Mutational analysis of a nanobody designed against a protein tyrosine phosphatase

The site on this protein tyrosine phosphatase, from a PVC-group bacterium, is a largely helical surface where acidic and basic side chains lie among aromatic and small nonpolar ones. A binder must cover the nonpolar parts while finding partners for the charges it shields from water. Structures and outcomes alike are computed, with each reported effect resting on a model's assessment of the interface rather than on measurement.

Target sequence: MGLFNKKFTIVVACKANITRSAYLHGYMEHYLKEHLPYARKKIRILSAGVKARSGGSASQVVKHVAKVNGFNLRSHHSDPFSKKLVKQADVILLMEQWQKDALLEHFPKAKDKTFLLTEYLWHGDTKDICDIPDPTGQNTADYEEFIAVAHAEIDRIFRELGREGII

Starting nanobody (VHH) sequence: QVQLQESGGGLVQAGGSLRLSCAVSGITFSLSLMYWYRQAPGKQRELVAIILPLDRTRYADSAKGRFTISRDNTKNTVYLQMDNLKPEDTAVYYCNAWYNGGDYWGQGTQVTVSS

Predicted starting complex, target first:
């Protein structure tokens, strides 16, 4: 065991870092705590938005959904991408293709570690790689679909990270 | 608790078809990741197919184009349709579920493909 356990840093991001990536950030930490506690020392979760302002709170809808799912987003504060954050990331996960394109326009060296959430460690049909739409301002069903997809993709990604030996 | 029960295995001639089923209880099936694995005598267990929520699928190269994984969330059942079977498909086939960090396995069902 070395003097420091270097953590694998995952940055999850969307447009504003107040709905989708805010929820995913909290859910991933909750998942590690509740289901993969031994992996917590190996993984660091950060979040950002490609159009984010600093210091914004998570939206009220996803704060409520987090409570229903057994965690809270009270301490969440939005962040924009910075060169430092991009450099810290081992992998960057975006919700939509346009966000990936926007990030890589400013940080082209991140190309090999930037993926859509549905793309990362996905070995199936490339037709199944898709955007995760913004549920903001939509009905309950759109939020429920976002939550279902988010939970499934996080389950998949953590299992695959285990197969890769990272956790 | 969590139970996975495979069925539908058996003896079939090369070129034939079988449909495997796996009934699942004790987890939220519609949110679980479902897998089929197989293990031939003297070989390591290998992935055959994956189906995720919203019916996203993945296949091993040996199964692609011949096998189809599907699920019925109303019956908590995952299926593997196996067509154009070959003797090298002979194995015990295992249903596997991954849900919230939990890894659950069925007992397996034998598939034997005669030449």
């Amino acid at each position: 065991m070395g003097l420091f356990n270097k953590k694998f840093t995952i940055v999850v991001a969307c447009k504003a870092n107040i709905t989708r990536s805010a929820y995913l950030h909290g859910y991933m930490e909750h998942y590690l705590k509740e289901h993969l506690p031994y992996a917590r020392k190996k993984i660091r979760i950060l979040s950002a938005g490609v159009k984010a302002r600093s210091g914004g709170s998570a939206s009220q809808v996803v704060k409520h959904v987090a409570k229903v799912n057994g965690f809270n987003l009270r301490s969440h504060h939005s962040d924009p991408f910075s060169k430092k954050l991009v450099k810290q990331a081992d992998v960057i996960l975006l919700m939509e293709q346009w966000q990936k394109d926007a990030l890589l326009e400013h940080f082209p060296k991140a190309k090999d570690k930037t993926f859509l959430l549905t793309e990362y460690l996905w070995h199936g049909d490339t037709k199944d790689i898709c955007d995760i739409p913004d549920p903001t301002g939509q009905n309950t069903a759109d939020y429920e679909e976002f939550i279902a997809v988010a939970h499934a993709e996080i389950d998949r990604i953590f299992r695959e990270l285990g197969r890769e030996g990272i956790i | 608790q969590v139970q996975l029960q495979e069925s539908g295995g058996g003896l079939v001639q090369a070129g034939g078809s079988l449909r495997l089923s796996c009934a699942v209880s004790g987890i939220t099936f519609s949110l679980s990741l479902m897998y089929w694995y197989r293990q031939a005598p003297g070989k390591q267990r290998e992935l055959v197919a994956i189906i995720l929520p919203l019916d996203r699928t993945r296949y091993a190269d040996s199964a692609k184009g011949r096998f189809t994984i599907s699920r019925d969330n109303t019956k908590n059942t995952v299926y593997l349709q196996m067509d154009n079977l070959k003797p090298e498909d002979t194995a015990v086939y295992y249903c596997n579920a991954w849900y919230n960090g939990g890894d659950y396995w069925g007992q397996g069902t034998q598939v034997t493909v005669s030449s």

Numbering is sequential along each chain and follows no antibody scheme. Residues belong to the binder unless assigned to the target. Each variant is built on and compared with the reference, the best design so far, and its mutations are discarded unless it becomes the new reference.

Variant 1. N96→W, W98→Y and G101→I alter CDR3. N96 hydrogen-bonds to target R159, W98 packs against target D155 and R159 and bonds to the D155 backbone, and the G101 backbone bonds to target Y31. The combination is predicted to be strongly deleterious. No reliable pose emerges; added bulk at 96 and 101 may crowd the loop, but the mutations cannot be separated.

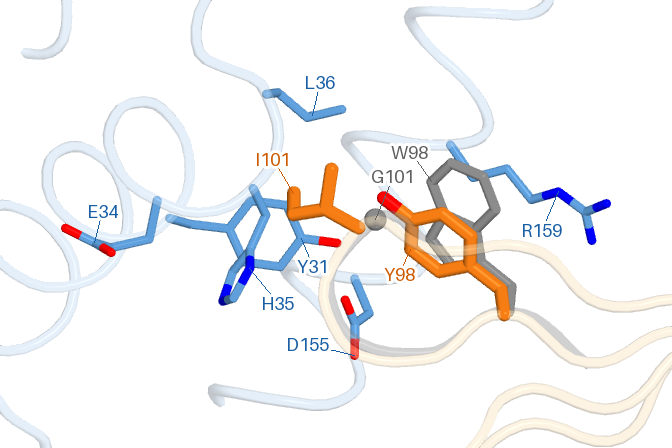
W98→Y and G101→I overlaid on the reference pose near target Y31, H35, D155 and R159, with old side chains gray, new ones orange and target residues blue. Each close-up shows one of several predicted models, with close polar atoms joined by dashes; the text follows the consensus of the predictions, so the two can differ.

Variant 2. L33→A shortens a CDR1 side chain lying against target D155 and R156, while T57→S trims a CDR2 residue that only grazes target W122 and D128. The calculation disfavors the pair. The binding geometry is uncertain, though leucine has more contact to lose than threonine.

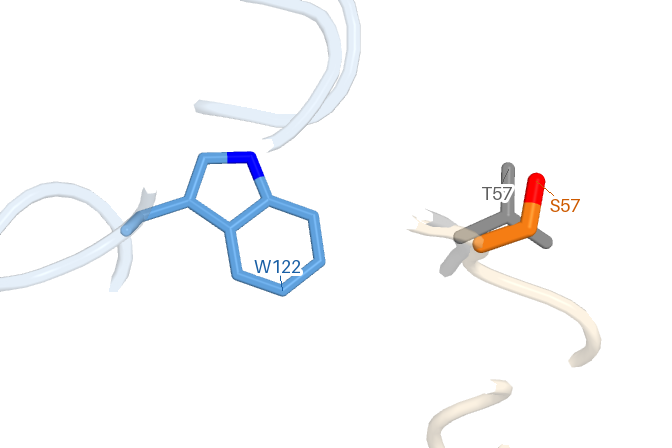
T57→S overlaid on the reference pose beside target W122.

Variant 3. L52→V changes a CDR2 residue resting on target W122 and R156, and N96→R replaces a hydrogen-bond partner of target R159. Much weaker binding is predicted, with no dependable pose. Valine has less reach than leucine, and arginine would bring positive charge toward R159; either could be costly.

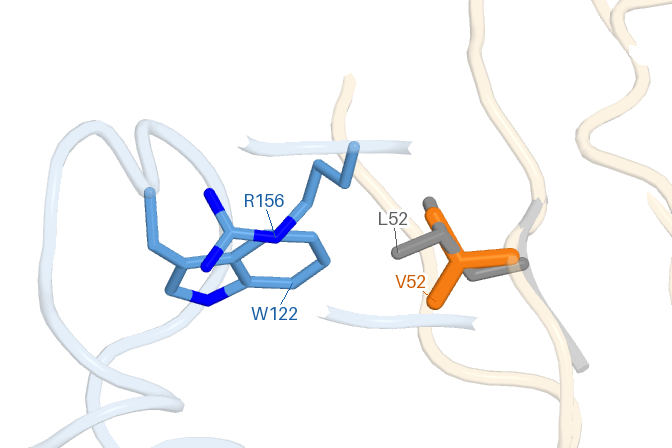
L52→V overlaid on the reference pose near target W122 and R156.

Variant 4. The mutations are Y35→S, R56→F and N100→D. In CDR1, Y35 packs against and hydrogen-bonds to target R159. In CDR2, R56 forms a salt bridge with target E153 and bonds to the target D128 backbone. N100, in CDR3, meets target H35 through packing and a backbone hydrogen bond. This set is heavily disfavored by the calculation. Its placement is unresolved, but serine probably cannot reach R159, and phenylalanine cannot form a salt bridge.

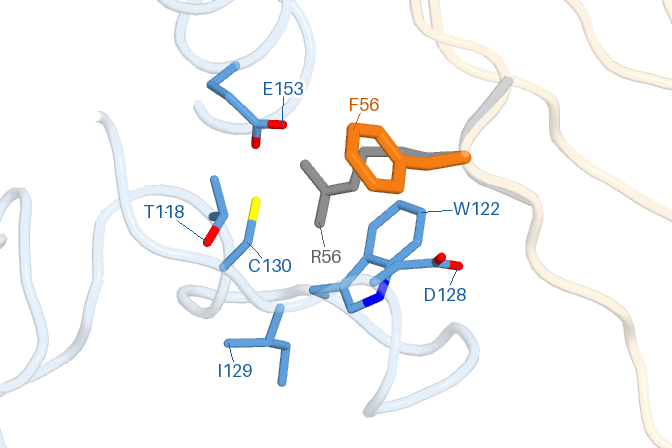
R56→F overlaid on the reference pose near target W122, D128 and E153.

Variant 5. L33→K, R56→Q and D103→E affect the packing on target D155 and R156, the salt bridge to target E153, and a CDR3 salt bridge to target R159, respectively. The predicted effect is severely deleterious, and the model settles on no pose. Glutamine gives up the charge at 56, while lysine may be repelled by R156.

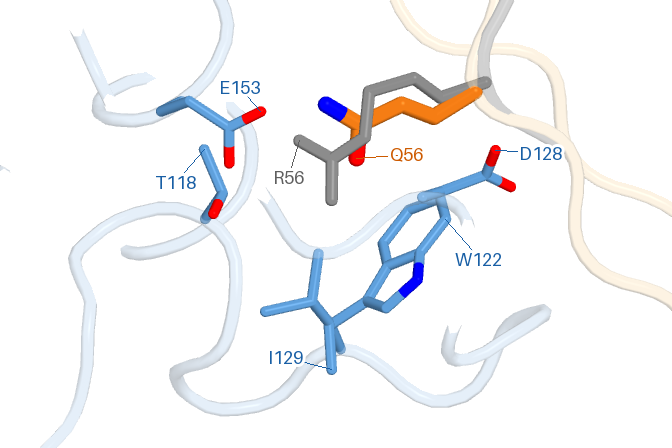
R56→Q overlaid on the reference pose near target T118, D128 and E153.

Variant 6. Y35→M removes the phenol that meets target R159, and P53→G removes a CDR2 ring that sits on target A152. The variant is predicted to bind far more weakly. Without a trustworthy pose, plausible causes are the missing hydroxyl and a loop loosened by glycine.

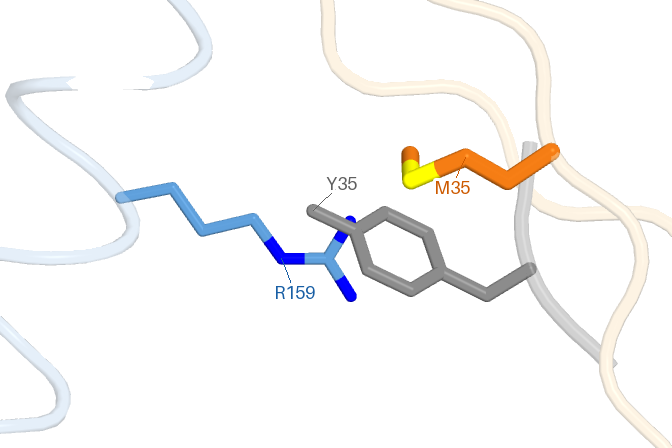
Y35→M beside target R159.

Variant 7. L33→I moves the branch point of the side chain covering target D155 and R156, and R56→L replaces the partner of target E153 and D128. The calculation strongly disfavors the result and cannot place it with confidence. Leucine offers neither of arginine's polar interactions, although the conservative change at 33 may also matter.

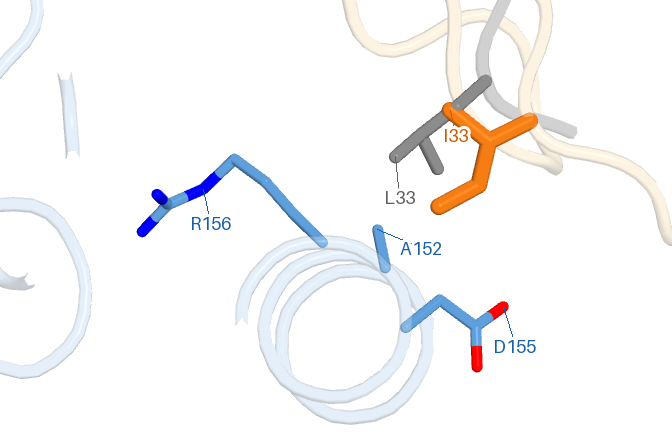
L33→I near target A152, D155 and R156.

Variant 8. L33→D, Y35→F and L52→F alter residues that touch target D155 and R156, R159, and W122 and R156, respectively. Together they are predicted to be highly deleterious. No clear pose is obtained. Aspartate could repel D155, phenylalanine at 35 lacks the hydrogen-bonding hydroxyl, and a rigid ring at 52 may fit poorly.

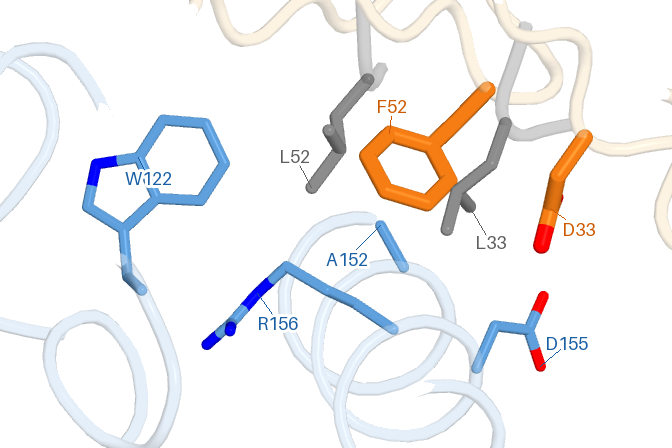
L33→D and L52→F near target W122, A152, D155 and R156.

Variant 9. R56→W, W98→N and N100→Q replace the partner of target E153, the ring over target D155 and R159, and a contact with target H35. Predicted binding falls sharply, and the geometry is undetermined. Losing both a charge pair and a broad aromatic surface is a likely explanation.

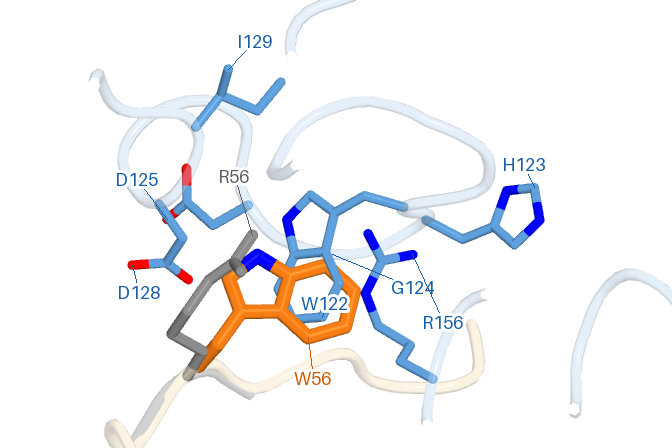
R56→W overlaid on the reference pose near target W122, D128 and R156.

Variant 10. L33→W and L52→Y enlarge the leucines that share target R156 and also touch target D155 and W122, respectively. The pair is strongly disfavored by the calculation, which yields no credible pose. Two large rings so close together may hold the binder away from the helix.

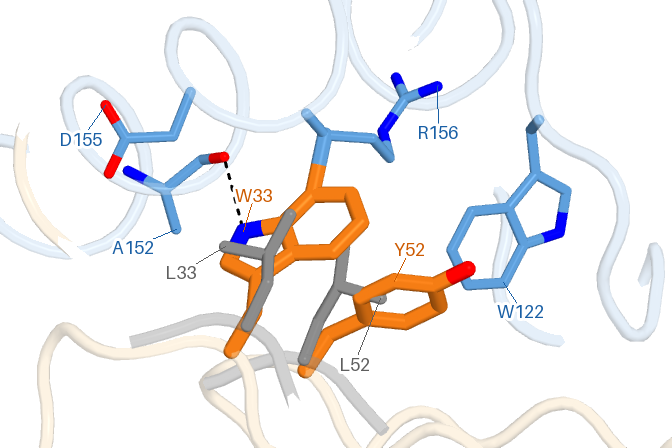
L33→W and L52→Y near target W122, A152, D155 and R156.

Variant 11. S32→A changes a CDR1 residue with no consistent target contact, and T57→N changes one that just brushes target W122 and D128. The pair is predicted to be beneficial and becomes the reference. Neither new residue holds a contact, so the effect is presumably indirect, perhaps through loop shape. Framework Y37 now packs against and hydrogen-bonds to target R159, and P53 reaches target A148, while N100 loses its backbone bond to target H35.

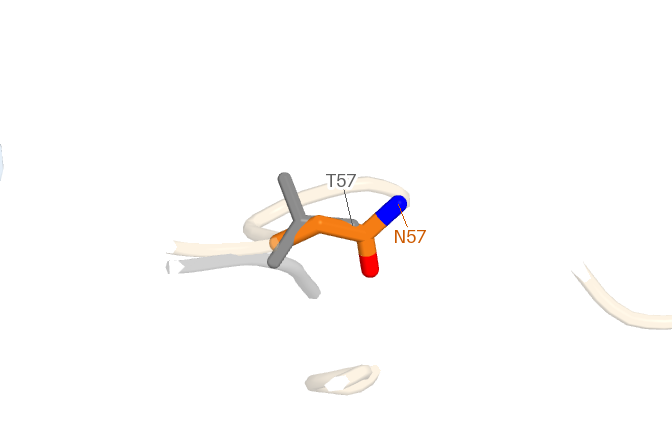
T57→N with the previous binder overlaid on the new pose and no target residue close enough to draw.

Variant 12. L33→H replaces a leucine now lying on target A152, D155 and R156, and Y59→S alters a CDR2 residue joined backbone to backbone with target D125. The variant is predicted to bind much more weakly. H33 bonds to the A152 backbone but leaves R156; S59 keeps its bond and adds one to target D128. D103 gains a salt bridge to target R163. These polar gains apparently fail to offset lost packing, including L47 on target W122, P53 on target A148 and L54 on target E145.

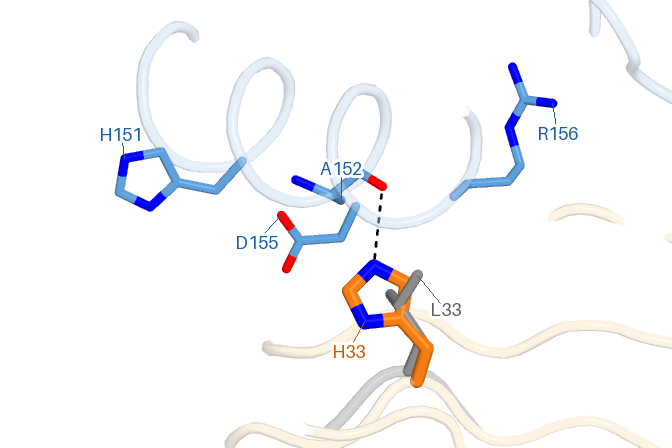
L33→H near target H151, A152, D155 and R156.

Variant 13. R56→K, W98→M and D103→S are combined. In this reference R56 rests on target V149, W98 covers target D155 and R159 and bonds to target Y31 and the D155 backbone, and D103 pairs with R159. A large deleterious effect is predicted, with no reliable pose. Removing both the ring and the counter-charge probably leaves R159 poorly accommodated.

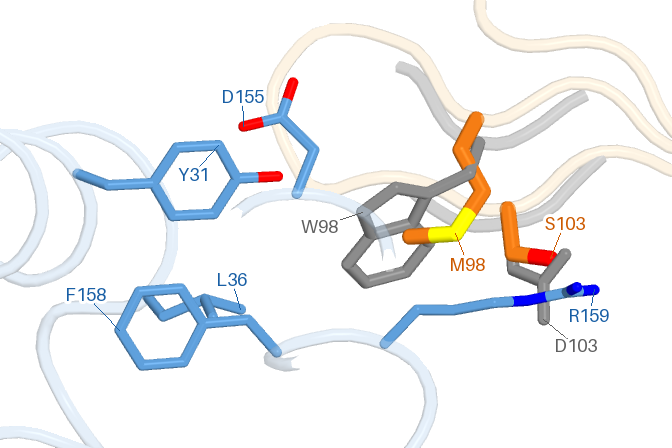
W98→M and D103→S overlaid on the reference pose near target Y31, D155 and R159.

Variant 14. L31→K changes a CDR1 residue without a persistent contact, L52→M one that now skims target A152 and E153, and N100→G one that packs against target H35. The calculation favors this variant, making it the reference. M52 settles onto A152 and E153, plausibly because its flexible, unbranched chain reaches further. K31 makes no stable contact and G100 scarcely meets H35. R56 gains target C130, while G101 loses its bond to target Y31. No mutation can be credited individually.

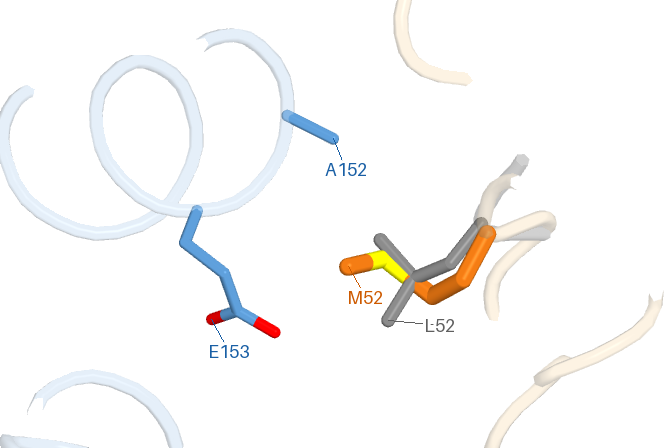
L52→M beside target A152 and E153.

Variant 15. L54→F and Y59→W enlarge CDR2 residues: L54 lies on target E145 and V149, and the Y59 backbone bonds to target D125 and D128. Weaker binding is predicted. F54 contacts target A148 instead, and W59 retains only the D125 bond. Although M52 and R58 gain contacts, Y37, L47 and I50 lose packing on target R159, W122 and R156, respectively, suggesting that the larger rings unsettle the fit.

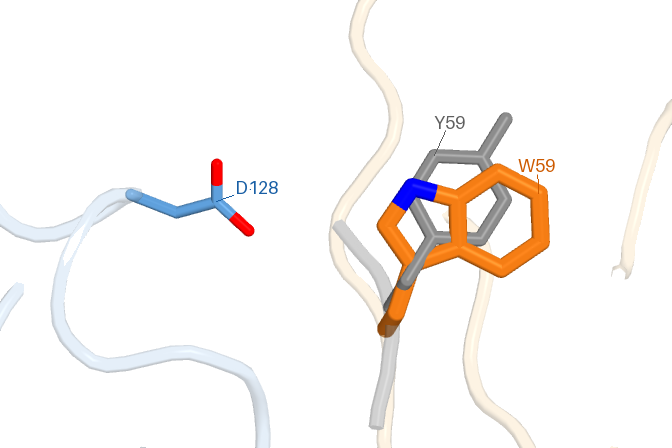
Y59→W near target D128.

Variant 16. M52→E puts an acid in place of the methionine on target A152 and E153, and G100→N restores asparagine at a position in marginal contact with target H35. The pair is predicted to be strongly deleterious. N100 packs against H35 again, and G101 regains its bond to target Y31. E52 still touches A152 but sits close to the like charge of E153, a repulsion that may explain the outcome and the loss of nearby packing by L47, I50 and P53.

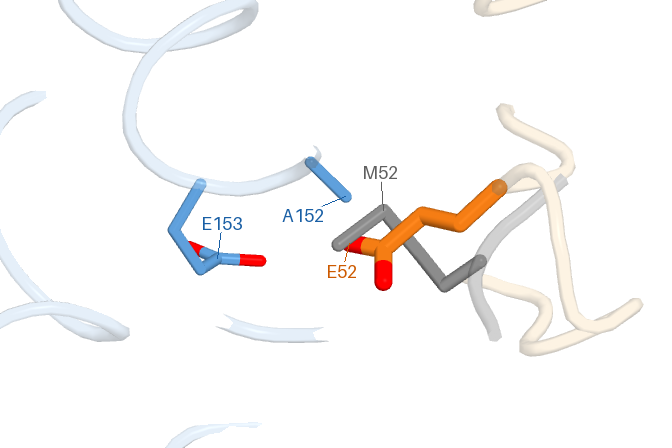
M52→E beside target A152 and E153.

Variant 17. L33→A shortens the side chain on target D155 and R156, and G100→P stiffens CDR3 where it grazes target H35. The calculation heavily disfavors the combination. The binder shifts, leaving A33 in faint contact with target A152 and P100 on target H151. K31, Y35 and M52 gain contacts, but L47 and I50 leave target W122 and Y37 loses its packing on target R159. Proline, lacking a backbone NH and glycine's flexibility, may suit this loop poorly.

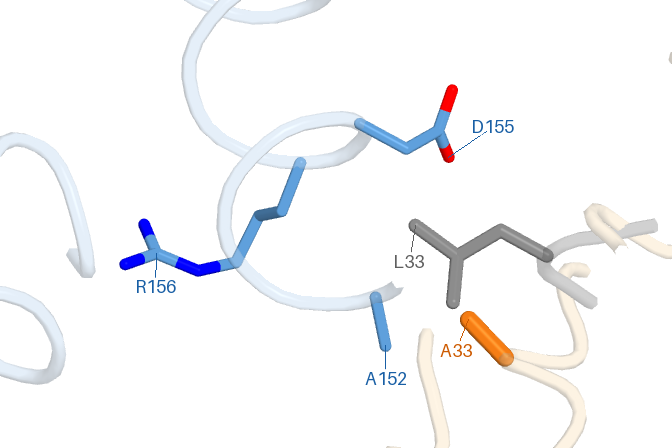
L33→A near target A152, D155 and R156.

Variant 18. L33→G removes the side chain on target D155 and R156, and W98→Y substitutes a smaller ring for one that covers target D155 and R159 and bonds to target Y31 and the D155 backbone. This variant is predicted to bind more tightly and becomes the reference. Y98 keeps the packing without those hydrogen bonds, and G33 only brushes target A152. The pose shifts: K31 meets target A148 and H151, and M52 reaches target W122, while Y35 loses packing on R159 and Y37 leaves that residue. The smaller residues may let the binder reseat itself. Because variants containing A33 or Y98 fare badly in other combinations, the benefit may depend on context.

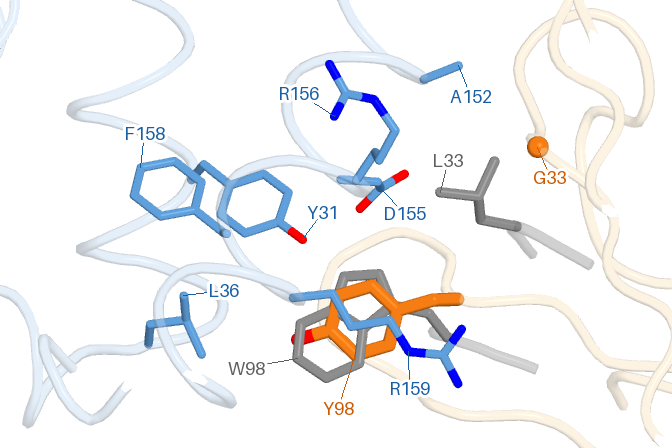
W98→Y and L33→G near target Y31, A152, D155, R156 and R159.

Variant 18 is the best design overall. It carries L31→K, S32→A, L33→G, L52→M, T57→N, W98→Y and N100→G, has a confidently modelled interface, and is predicted to bind far more tightly than the starting nanobody.

Final sequence: QVQLQESGGGLVQAGGSLRLSCAVSGITFSKAGMYWYRQAPGKQRELVAIIMPLDRNRYADSAKGRFTISRDNTKNTVYLQMDNLKPEDTAVYYCNAYYGGGDYWGQGTQVTVSS

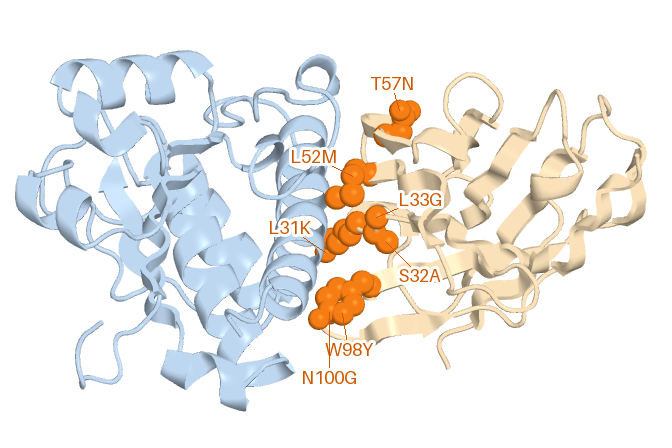
The final complex, with the target pale blue, the binder pale orange and side chains that differ from the start as orange spheres.

The predictions favor a binder that surrounds target R159 with an acid at 103, a hydrogen-bonding amide at 96 and an aromatic ring at 98, with Y37 bonding to target R163. Glycines at 100 and 101 suit a CDR3 whose backbone bonds to target Y31, H35 and D155. In CDR2, they favor flexible, nonpolar M52 across target W122, A152, E153 and R156, flanked by I50, P53 and L54 along W122 and the E145 to A152 stretch. R56 pairs with target E153 despite the nearby like charge of target R156, and R58 lies along the target's W122 to G124 loop. In CDR1, K31 covers target A148 and H151, and glycine at 33 is favored alongside Y98.

The predictions argue against an acid at 52 near target E153, added aromatic bulk at 33, 52 or 54, proline at 100, and replacement of R56, N96 or D103. Variants that replace Y35 also fare poorly, although it is not among the final contacts. Every mutation is tested in combination, so these preferences are inferences about the predicted interface rather than isolated effects.